# Shaping a minibinder against a DUF3168 protein

The target is a DUF3168 domain-containing protein from the bacterial order Bacillales.

Target sequence: MIDYKDPVPPIIQLLNATFESRFNIYGNLFPSSVSLPAVLVRQAGGNGYYRIQLLVRAREDITAMAILIDVMNYLERTGQFMSGIRVKWVERESNPIPAIDEDSGLPEAWCYMRIEALESGEET

The starting design is a minibinder of 67 residues: MSLKEARNLKISVLRNFLSDDEVEEKMKDVLSPVQVRKGGLIYNFGILKDENGEYYLKTKVFIDPDN

Folding the sequences together gives this model.
Amino acid sequence: MIDYKDPVPPIIQLLNATFESRFNIYGNLFPSSVSLPAVLVRQAGGNGYYRIQLLVRAREDITAMAILIDVMNYLERTGQFMSGIRVKWVERESNPIPAIDEDSGLPEAWCYMRIEALESGEET
Amino acid sequence: MSLKEARNLKISVLRNFLSDDEVEEKMKDVLSPVQVRKGGLIYNFGILKDENGEYYLKTKVFIDPDN
Repeated sequence: MIDYKDPVPPIIQLLNATFESRFNIYGNLFPSSVSLPAVLVRQAGGNGYYRIQLLVRAREDITAMAILIDVMNYLERTGQFMSGIRVKWVERESNPIPAIDEDSGLPEAWCYMRIEALESGEET
Repeated sequence: MSLKEARNLKISVLRNFLSDDEVEEKMKDVLSPVQVRKGGLIYNFGILKDENGEYYLKTKVFIDPDN
């Protein structure tokens, strides 16, 4: 593992290259008056790799799930090539899971992603 | 496997998709991931290290959304 670098901004930049016209994408927290549908990219720990939560909130459960699937698949296909972090691999850590935001009652969908970055001393 | 062995395997696999010049370009940084498109599919290749420090070539295949 090289020195830790916040993966959320590079992930948002990558996602915006495709999804900017469809919905807003936020890092770590939704704003209090979020326009729906919206996507959240949140650090979820990991040791020796980045664990990232992707979460979608929408007015309808089918919309939340459909957007999450699009974002998850795109990140899995393209995330190895994001700028700002030298990434070896990106893959889903979980399949999408439906949920409900307790505070608003709005439907959500989420999954975890695993992002493996180049370790110190691995370069050839 | 060793990193040298994984590198040689990646070259061998990429030659199924790319010209020799293209493989040379993609292999300038051995550990950088490579994506290729063939037959309506997208192939991602990466060299990873397992729990024991041994290298391996990882592949994932996707349906090409632009096909």

The site on the target spans helix residues Glu76 and Arg77, strand residues Lys88, Trp89, Glu91, Arg92 and Glu116, and loop residues Gln80, Phe81, Arg86, Val87, Leu118, Glu119, Glu122 and Thr124. It is a highly charged surface with some hydrophobic side chains set among the charges.

All the structures and effects on binding described here come from computation, not from experiment. Each design makes one change to the current lead, meaning the best design so far, and is judged against it. At first the lead is the starting design, which the model cannot place on the target with confidence.

## 1. Design K58H

Binder Lys58, in the third strand, becomes histidine, which is shorter and mostly uncharged at neutral pH. With the starting pose uncertain, we cannot say what the lysine touches.

The K58H variant is predicted to be a weaker binder than the current lead. Its placement is just as uncertain, so no contact can explain the loss. Lys58 stays.

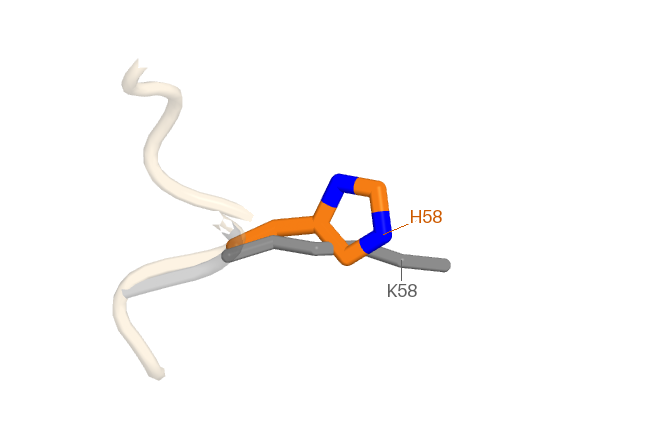
K58H, with the old binder laid onto the new pose, shows the old side chain in gray and the new in orange; target residues, blue in these close-ups, are too distant to appear here. These views use one predicted model apiece and draw its polar contacts as dashes; the description keeps to bonds found in a majority of the models.

## 2. Design Q35Y

Binder Gln35, in the first strand, becomes tyrosine, exchanging a flexible amide for an aromatic ring. The glutamine has no partners that can be reliably assigned in the current lead.

Our model estimates that Q35Y diminishes binding. The binder still finds no dependable position on the target, which leaves the cause open, and the change is dropped.

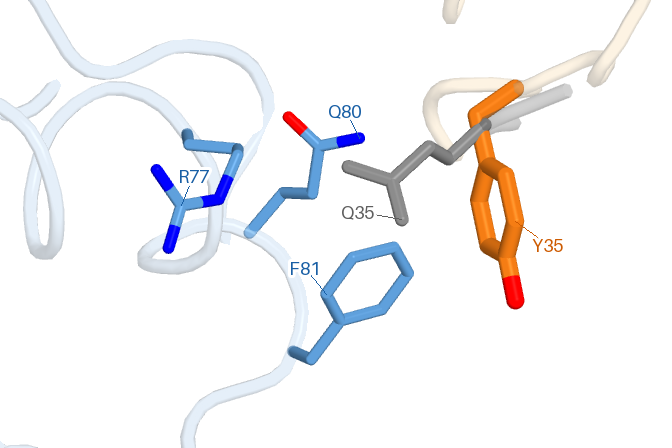
Q35Y is shown with target Arg77, Gln80 and Phe81.

## 3. Design T59I

Binder Thr59, a third-strand residue whose contacts are likewise unknown, becomes isoleucine. Both side chains branch at the beta carbon, a shape that suits strands, but isoleucine is larger and has no hydroxyl.

Upon T59I, the complex is predicted to form more readily. The binder now takes a defined position, with Ile59 just grazing target Trp89. So light a contact seems unlikely to account for the whole gain, and the added hydrophobic bulk may also steady the binder's sheet. This design becomes the current lead.

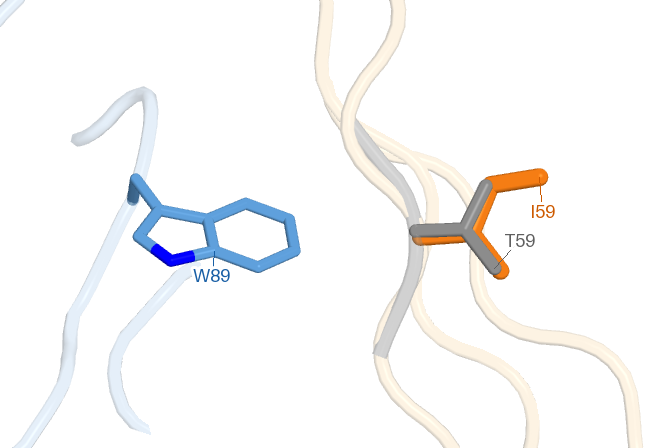
T59I is shown with target Trp89.

## 4. Design K28Y

Binder Lys28, in the second helix, becomes tyrosine. The lysine only brushes Thr124, the last residue of the target chain.

The K28Y variant is predicted to bind about as well as the current lead. Tyr28 makes no lasting contact with the target, while elsewhere binder Asn44 settles against target Trp89. Position 28 probably lies too far toward the rim for this exchange to matter, and the lead keeps its lysine.

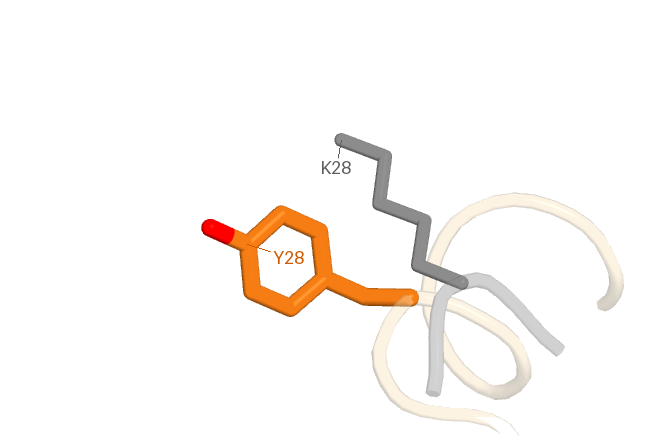
K28Y is shown with no target residue near enough to draw.

## 5. Design V30L

Binder Val30, a loop residue resting against target Thr124, becomes leucine, which is one carbon larger.

Our model estimates that V30L leaves binding essentially unchanged. Leu30 keeps the contact with Thr124, and binder Leu3 now meets that residue too. Chain ends are often mobile, so extra packing there may be worth little. The change is not carried forward.

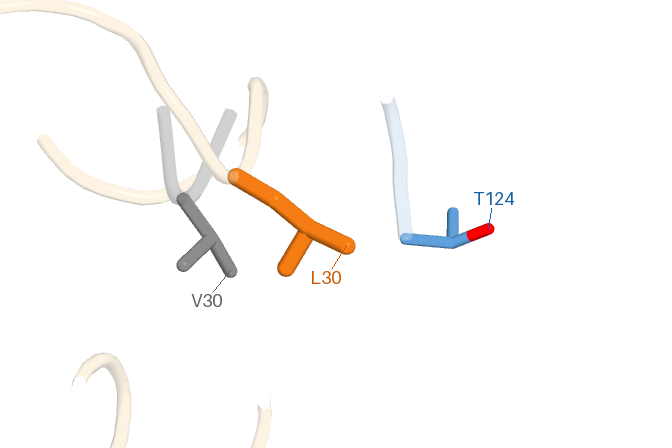
V30L is shown with target Thr124.

## 6. Design L31F

Binder Leu31, in the same loop, becomes phenylalanine. The leucine lies against target Leu118 and Glu122.

Upon L31F, the modelled complex forms far more readily. Phe31 keeps those partners and also reaches target Lys88. Elsewhere, binder Asn44 comes against target Trp89 and binder Tyr55 forms a hydrogen bond to target Glu122, while binder Val30 leaves target Thr124.

Lysine and glutamate carry their charges on hydrocarbon stems, which together with Leu118 can offer a nonpolar patch. A broad, flat ring plausibly covers that patch better than leucine does, although the shifts elsewhere may contribute. The current lead is now L31F/T59I.

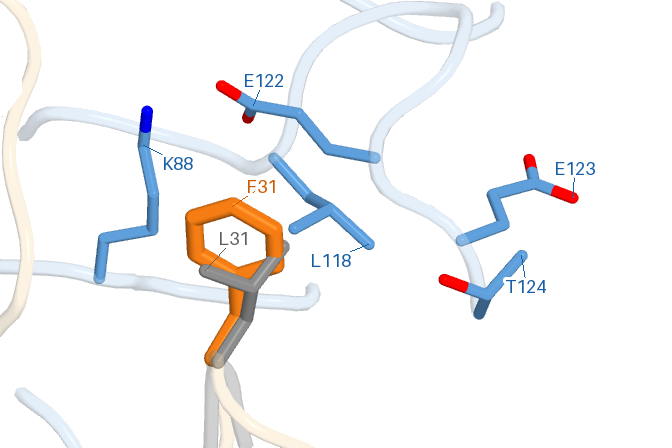
L31F is shown with target Lys88, Leu118, Glu122, Glu123 and Thr124.

## 7. Design F62Y

Binder Phe62, in the third strand, sits against Glu76 and Arg77 of the target helix. Changing it to tyrosine adds a hydroxyl at the tip of the ring.

The F62Y variant is predicted to be a much weaker binder than the current lead. Yet Tyr62 retains the packing and adds a hydrogen bond to the backbone of Glu76. Binder Lys49 also gains a salt bridge with target Glu122, and binder Lys60 is no longer near the like charge of target Arg92.

These contacts look favorable and do not explain the loss. One possibility is that stripping water from the hydroxyl costs more than its new bond repays. Phe62 stays.

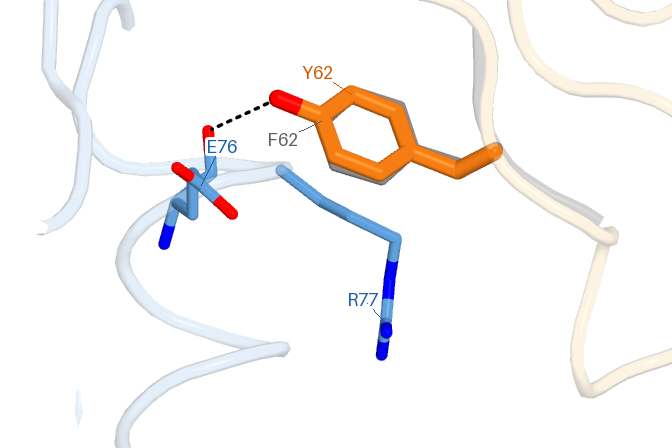
F62Y is shown with target Glu76 and Arg77.

## 8. Design Q35W

Binder Gln35 becomes tryptophan. In the current lead, this first-strand glutamine makes a hydrogen bond to the backbone of target Arg77 and leans on target Phe81.

Our model estimates that Q35W sharply diminishes binding, and it can no longer place the binder reliably. A hydrogen bond to backbone demands a particular distance and angle, which the bulky indole probably cannot supply from this position. That reading also fits the earlier loss with tyrosine. The change is discarded.

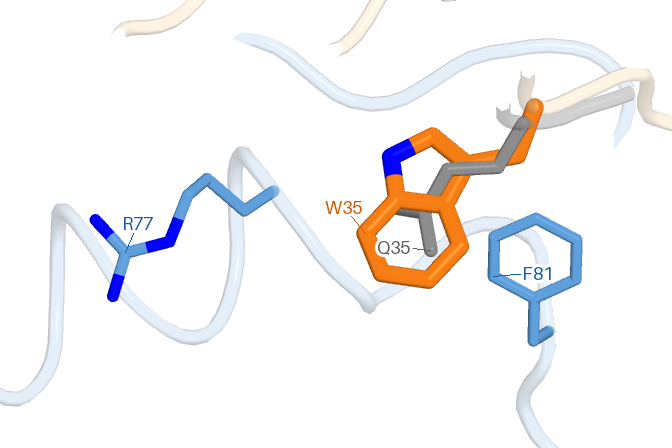
Q35W is shown with target Arg77 and Phe81.

## 9. Design I42V

Binder Ile42, in the second strand, makes glancing contact with target Arg77. Changing it to valine removes one carbon and preserves the branching.

Upon I42V, the complex is expected to form about as readily as before. Val42 sits more fully against Arg77 despite being smaller, which suggests a small local adjustment with no net benefit. The lead keeps Ile42.

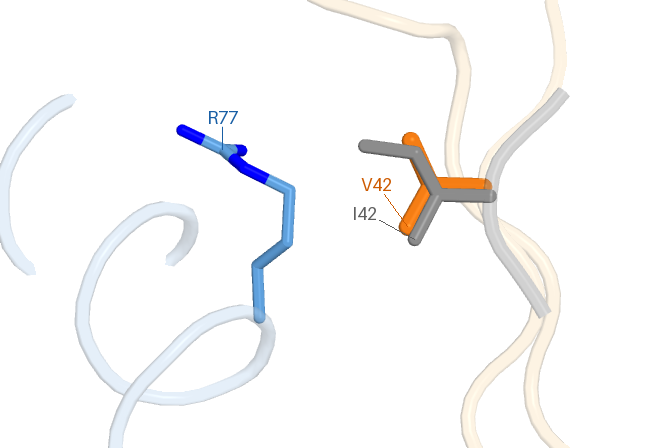
I42V is shown with target Arg77.

## 10. Design G46A

Binder Gly46, also in the second strand, gains a methyl group by becoming alanine. The glycine is only marginally in touch with target Gln80, Lys88 and Trp89.

The G46A variant is predicted to be a much stronger binder than the current lead. Ala46 presses against Trp89. Meanwhile, the hydrogen bond from the backbone of binder Phe45 to target Gln80 is lost, as is the one between binder Tyr55 and target Glu122.

The methyl probably fills a gap beside the tryptophan ring. Alanine also restricts the backbone more than glycine does and may firm up the strand. Together these effects appear to outweigh the lost bonds. The current lead becomes L31F/G46A/T59I.

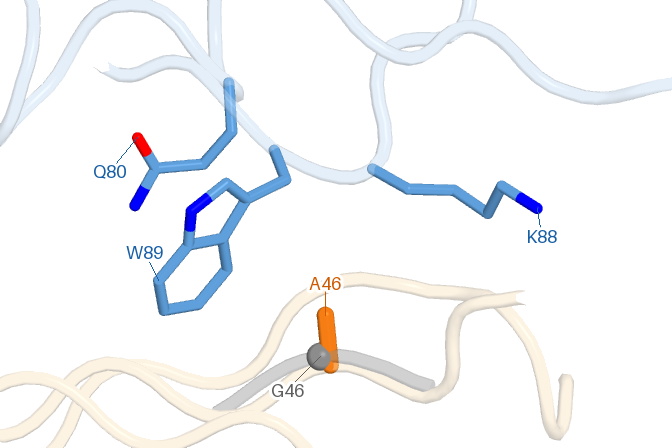
G46A is shown with target Gln80, Lys88 and Trp89.

## 11. Design I42V with Ala46 present

Binder Ile42 again becomes valine, this time with Ala46 on the same strand. The isoleucine still only skims target Arg77.

Our model estimates that I42V greatly diminishes binding in this setting. Val42 rests against Arg77 as it did before, and binder Asn44 gains packing against target Gln80, neither of which explains the drop. Since the two I42V designs differ only at position 46, the effects of these changes seem to depend on each other, perhaps because a stiffer strand adjusts less easily. Ile42 stays.

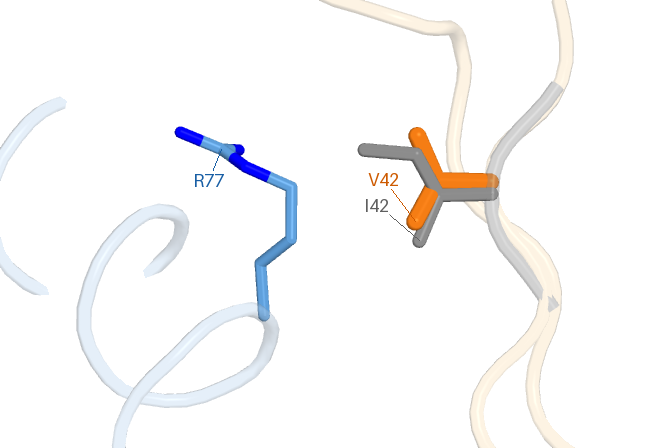
I42V, made alongside binder Ala46, is shown with target Arg77.

## 12. Design K10L

Binder Lys10, in the first helix, has no persistent contact with the target. It becomes leucine, trading a positive charge for a hydrophobic side chain.

Upon K10L, the complex is predicted to form far less readily. Leu10 also stays clear of the target, but target Gln80 gains packing from binder Asn44 and recovers its hydrogen bond with the backbone of binder Phe45. The loss is presumably indirect, arising through the binder's fold or overall charge. The lead retains Lys10.

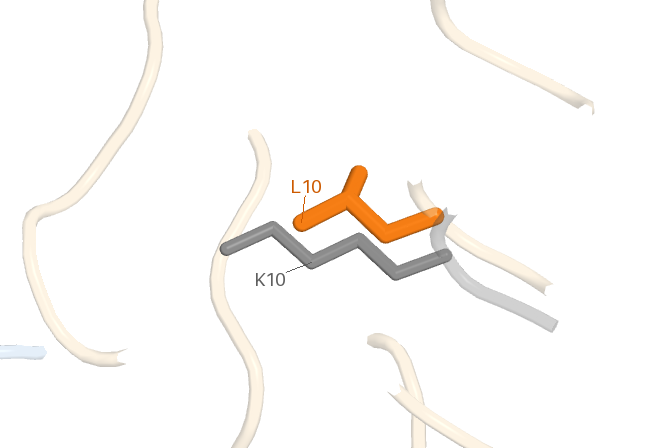
K10L is shown with no target residue within drawing range.

## 13. Design I59V

Binder Ile59, the third-strand residue that lightly touches target Trp89, is shortened to valine.

The I59V variant is computed to bind much more weakly than the current lead. Val59 still grazes Trp89, and binder Asn44 moves against target Gln80, so the contacts say little about why. Valine is close to threonine in size and shape, and both fare worse than isoleucine. This suggests that isoleucine's extra bulk matters, possibly for packing within the binder. Ile59 is kept.

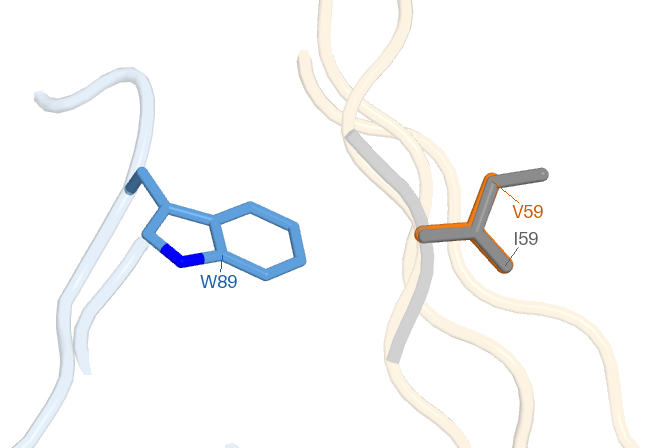
I59V is shown with target Trp89.

## 14. Design Q35F

Binder Gln35, which bonds to the backbone of target Arg77 and lies against target Phe81, becomes phenylalanine. Such a ring can stack with another aromatic but has no polar group.

Our model estimates that Q35F strongly reduces binding, and the binder's position again becomes uncertain. Tyrosine, tryptophan and phenylalanine all do poorly here, so the chance to pair with Phe81 apparently cannot replace a slim, hydrogen-bonding amide. The lead is unchanged.

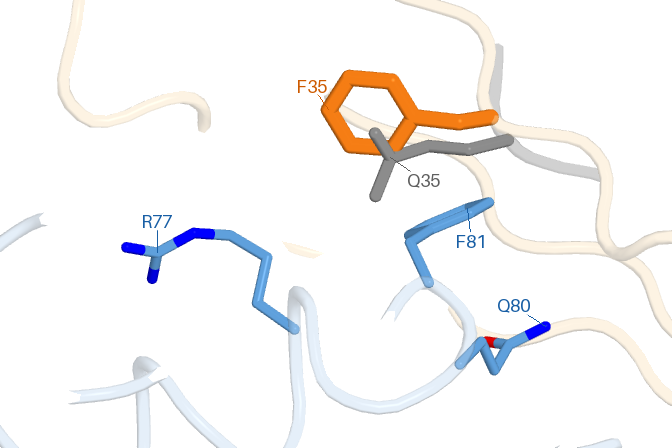
Q35F is shown with target Arg77, Gln80 and Phe81.

## 15. Design S32E

Binder Ser32, a loop residue in faint contact with target Arg86, becomes the longer, negatively charged glutamate.

Upon S32E, the modelled complex forms much less readily. Glu32 does make a salt bridge with Arg86, and binder Asn44 gains packing against target Gln80, but binder Phe31 loses its contact with target Lys88. Salt bridges exposed to water often yield little, and this one may pull the loop away from a more valuable fit next door. Ser32 stays.

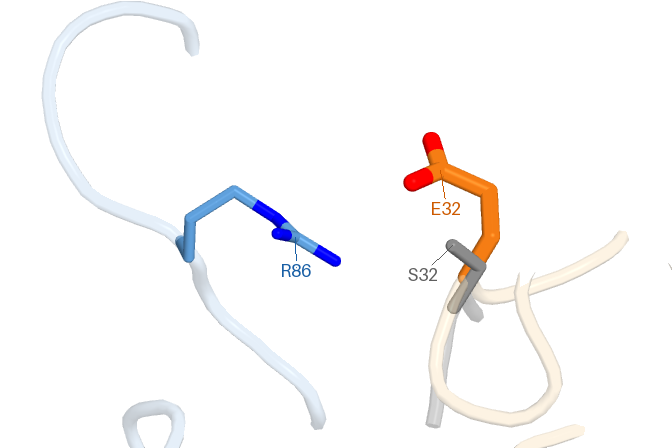
S32E is shown with target Arg86.

## 16. Design F31D

Binder Phe31 becomes aspartate, placing a small, acidic side chain in the loop. The phenylalanine ring spreads over target Lys88, Leu118 and Glu122.

The F31D variant is predicted to be a far weaker binder than the current lead. The ring's packing is gone, and Asp31 sits near the negative charge of Glu122 without pairing with Lys88. Binder Asn44 again shifts against target Gln80. Lost nonpolar contact and charge repulsion probably act together, in keeping with the earlier gain from leucine to phenylalanine. Phe31 is retained.

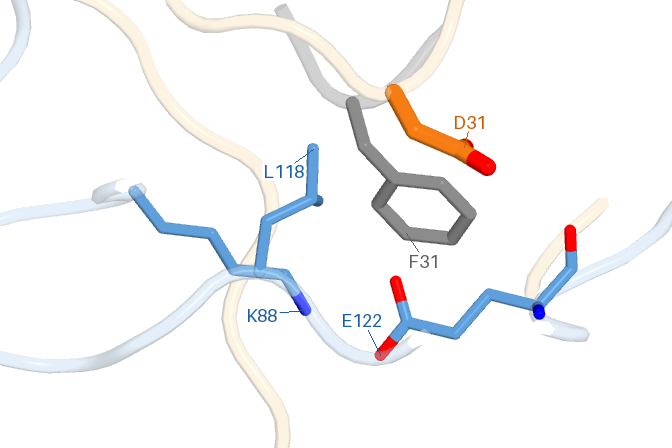
F31D is shown with target Lys88, Leu118 and Glu122.

## 17. Design I63M

Binder Ile63, in the third strand, just reaches target Arg77. It becomes methionine, which is similar in volume but unbranched and more flexible.

Our model estimates that I63M greatly weakens binding. Met63 has no stable target partner, binder Phe31 slips off target Lys88, and binder Asn44 gains packing against target Gln80. Losing a beta-branched residue may loosen the sheet and alter how the whole binder sits. The change is not kept.

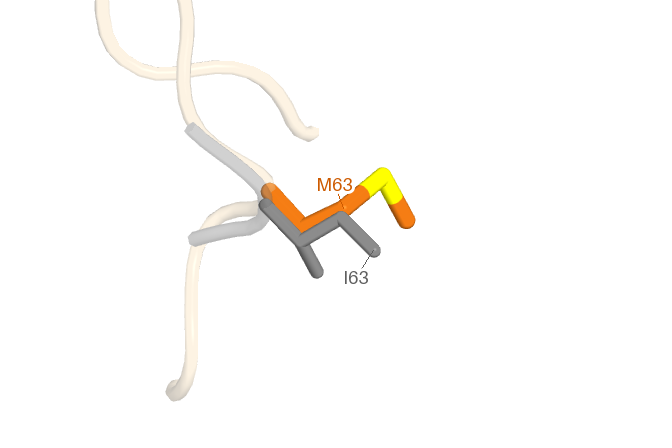
I63M is shown with no target residue close enough to include.

## 18. Design Q35R

Binder Gln35 becomes arginine, a longer, positively charged hydrogen-bond donor. The glutamine's partners remain the backbone of target Arg77 and target Phe81.

Upon Q35R, the complex is predicted to form far less readily. Arg35 stays against Phe81 but lacks the backbone hydrogen bond. Binder Phe31 also parts from target Lys88, while binder Asn44 settles against target Gln80. Taken with the aromatic replacements, this suggests that glutamine's particular length and bonding geometry are what count. Gln35 stays.

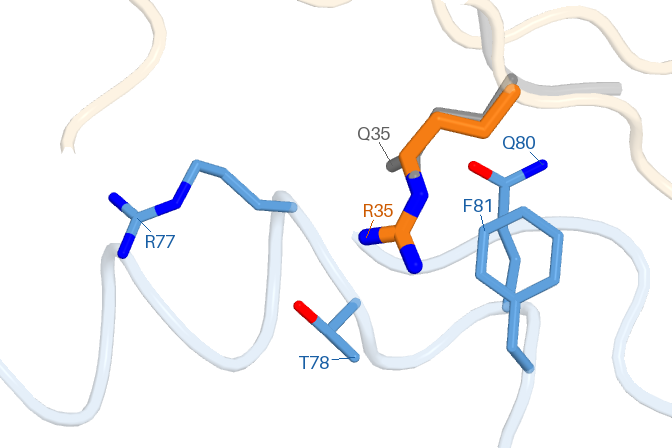
Q35R is shown with target Arg77, Thr78, Gln80 and Phe81.

## The best design

The best design overall is L31F/G46A/T59I, from design 10. It is predicted to bind far better than the starting design, and its interface is modelled with confidence.

Final sequence: MSLKEARNLKISVLRNFLSDDEVEEKMKDVFSPVQVRKGGLIYNFAILKDENGEYYLKIKVFIDPDN

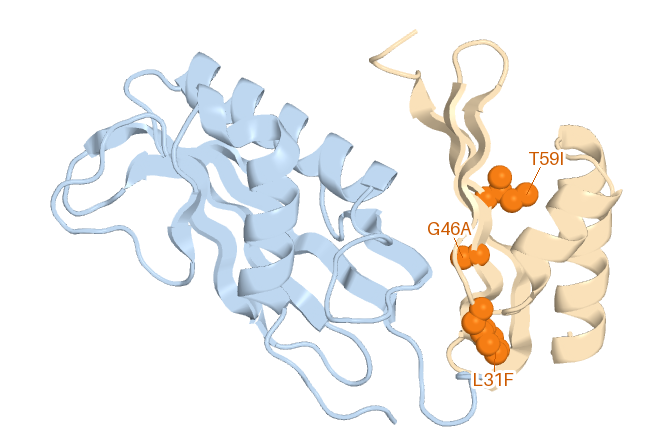
The whole final complex is shown with the target in pale blue, the binder in pale orange and the side chains changed by L31F/G46A/T59I as orange spheres.

## What this target wants from a binder

The predictions favor a sheet that closes around target Trp89, using binder Asn44, Ala46, Leu48, Lys58 and Lys60. Alanine serves much better than glycine at binder position 46. Beside this center, position 31 does best with a large hydrophobic ring lying across target Lys88, Leu118 and Glu122.

At the target helix and the loop after it, the favored design uses well-placed amides. Binder Gln35 bonds to the backbone of target Arg77, and binder Asn44 bonds to target Gln80 and the backbone of Glu76 and Arg77. Binder Phe62 and Pro65 cover the helix, while binder Pro33 meets target Gln80 and Phe81.

Modelled salt bridges join binder Asp29, Lys49, Lys58 and Lys60 to target Arg86, Glu119, Glu91 and Glu76, respectively, though Lys60 also lies near the positive charge of target Arg92. The designs do not establish what each bridge is worth.

The predictions also favor keeping binder Ile42, Ile59, Ile63 and Lys10, despite their slight or absent contact with the target. They argue against an aromatic residue or arginine at binder position 35, aspartate at 31, glutamate at 32 and tyrosine at 62. On this charged surface, the changes they reward add a little well-fitted nonpolar bulk, and an extra hydrogen bond or salt bridge is no assurance of better predicted binding.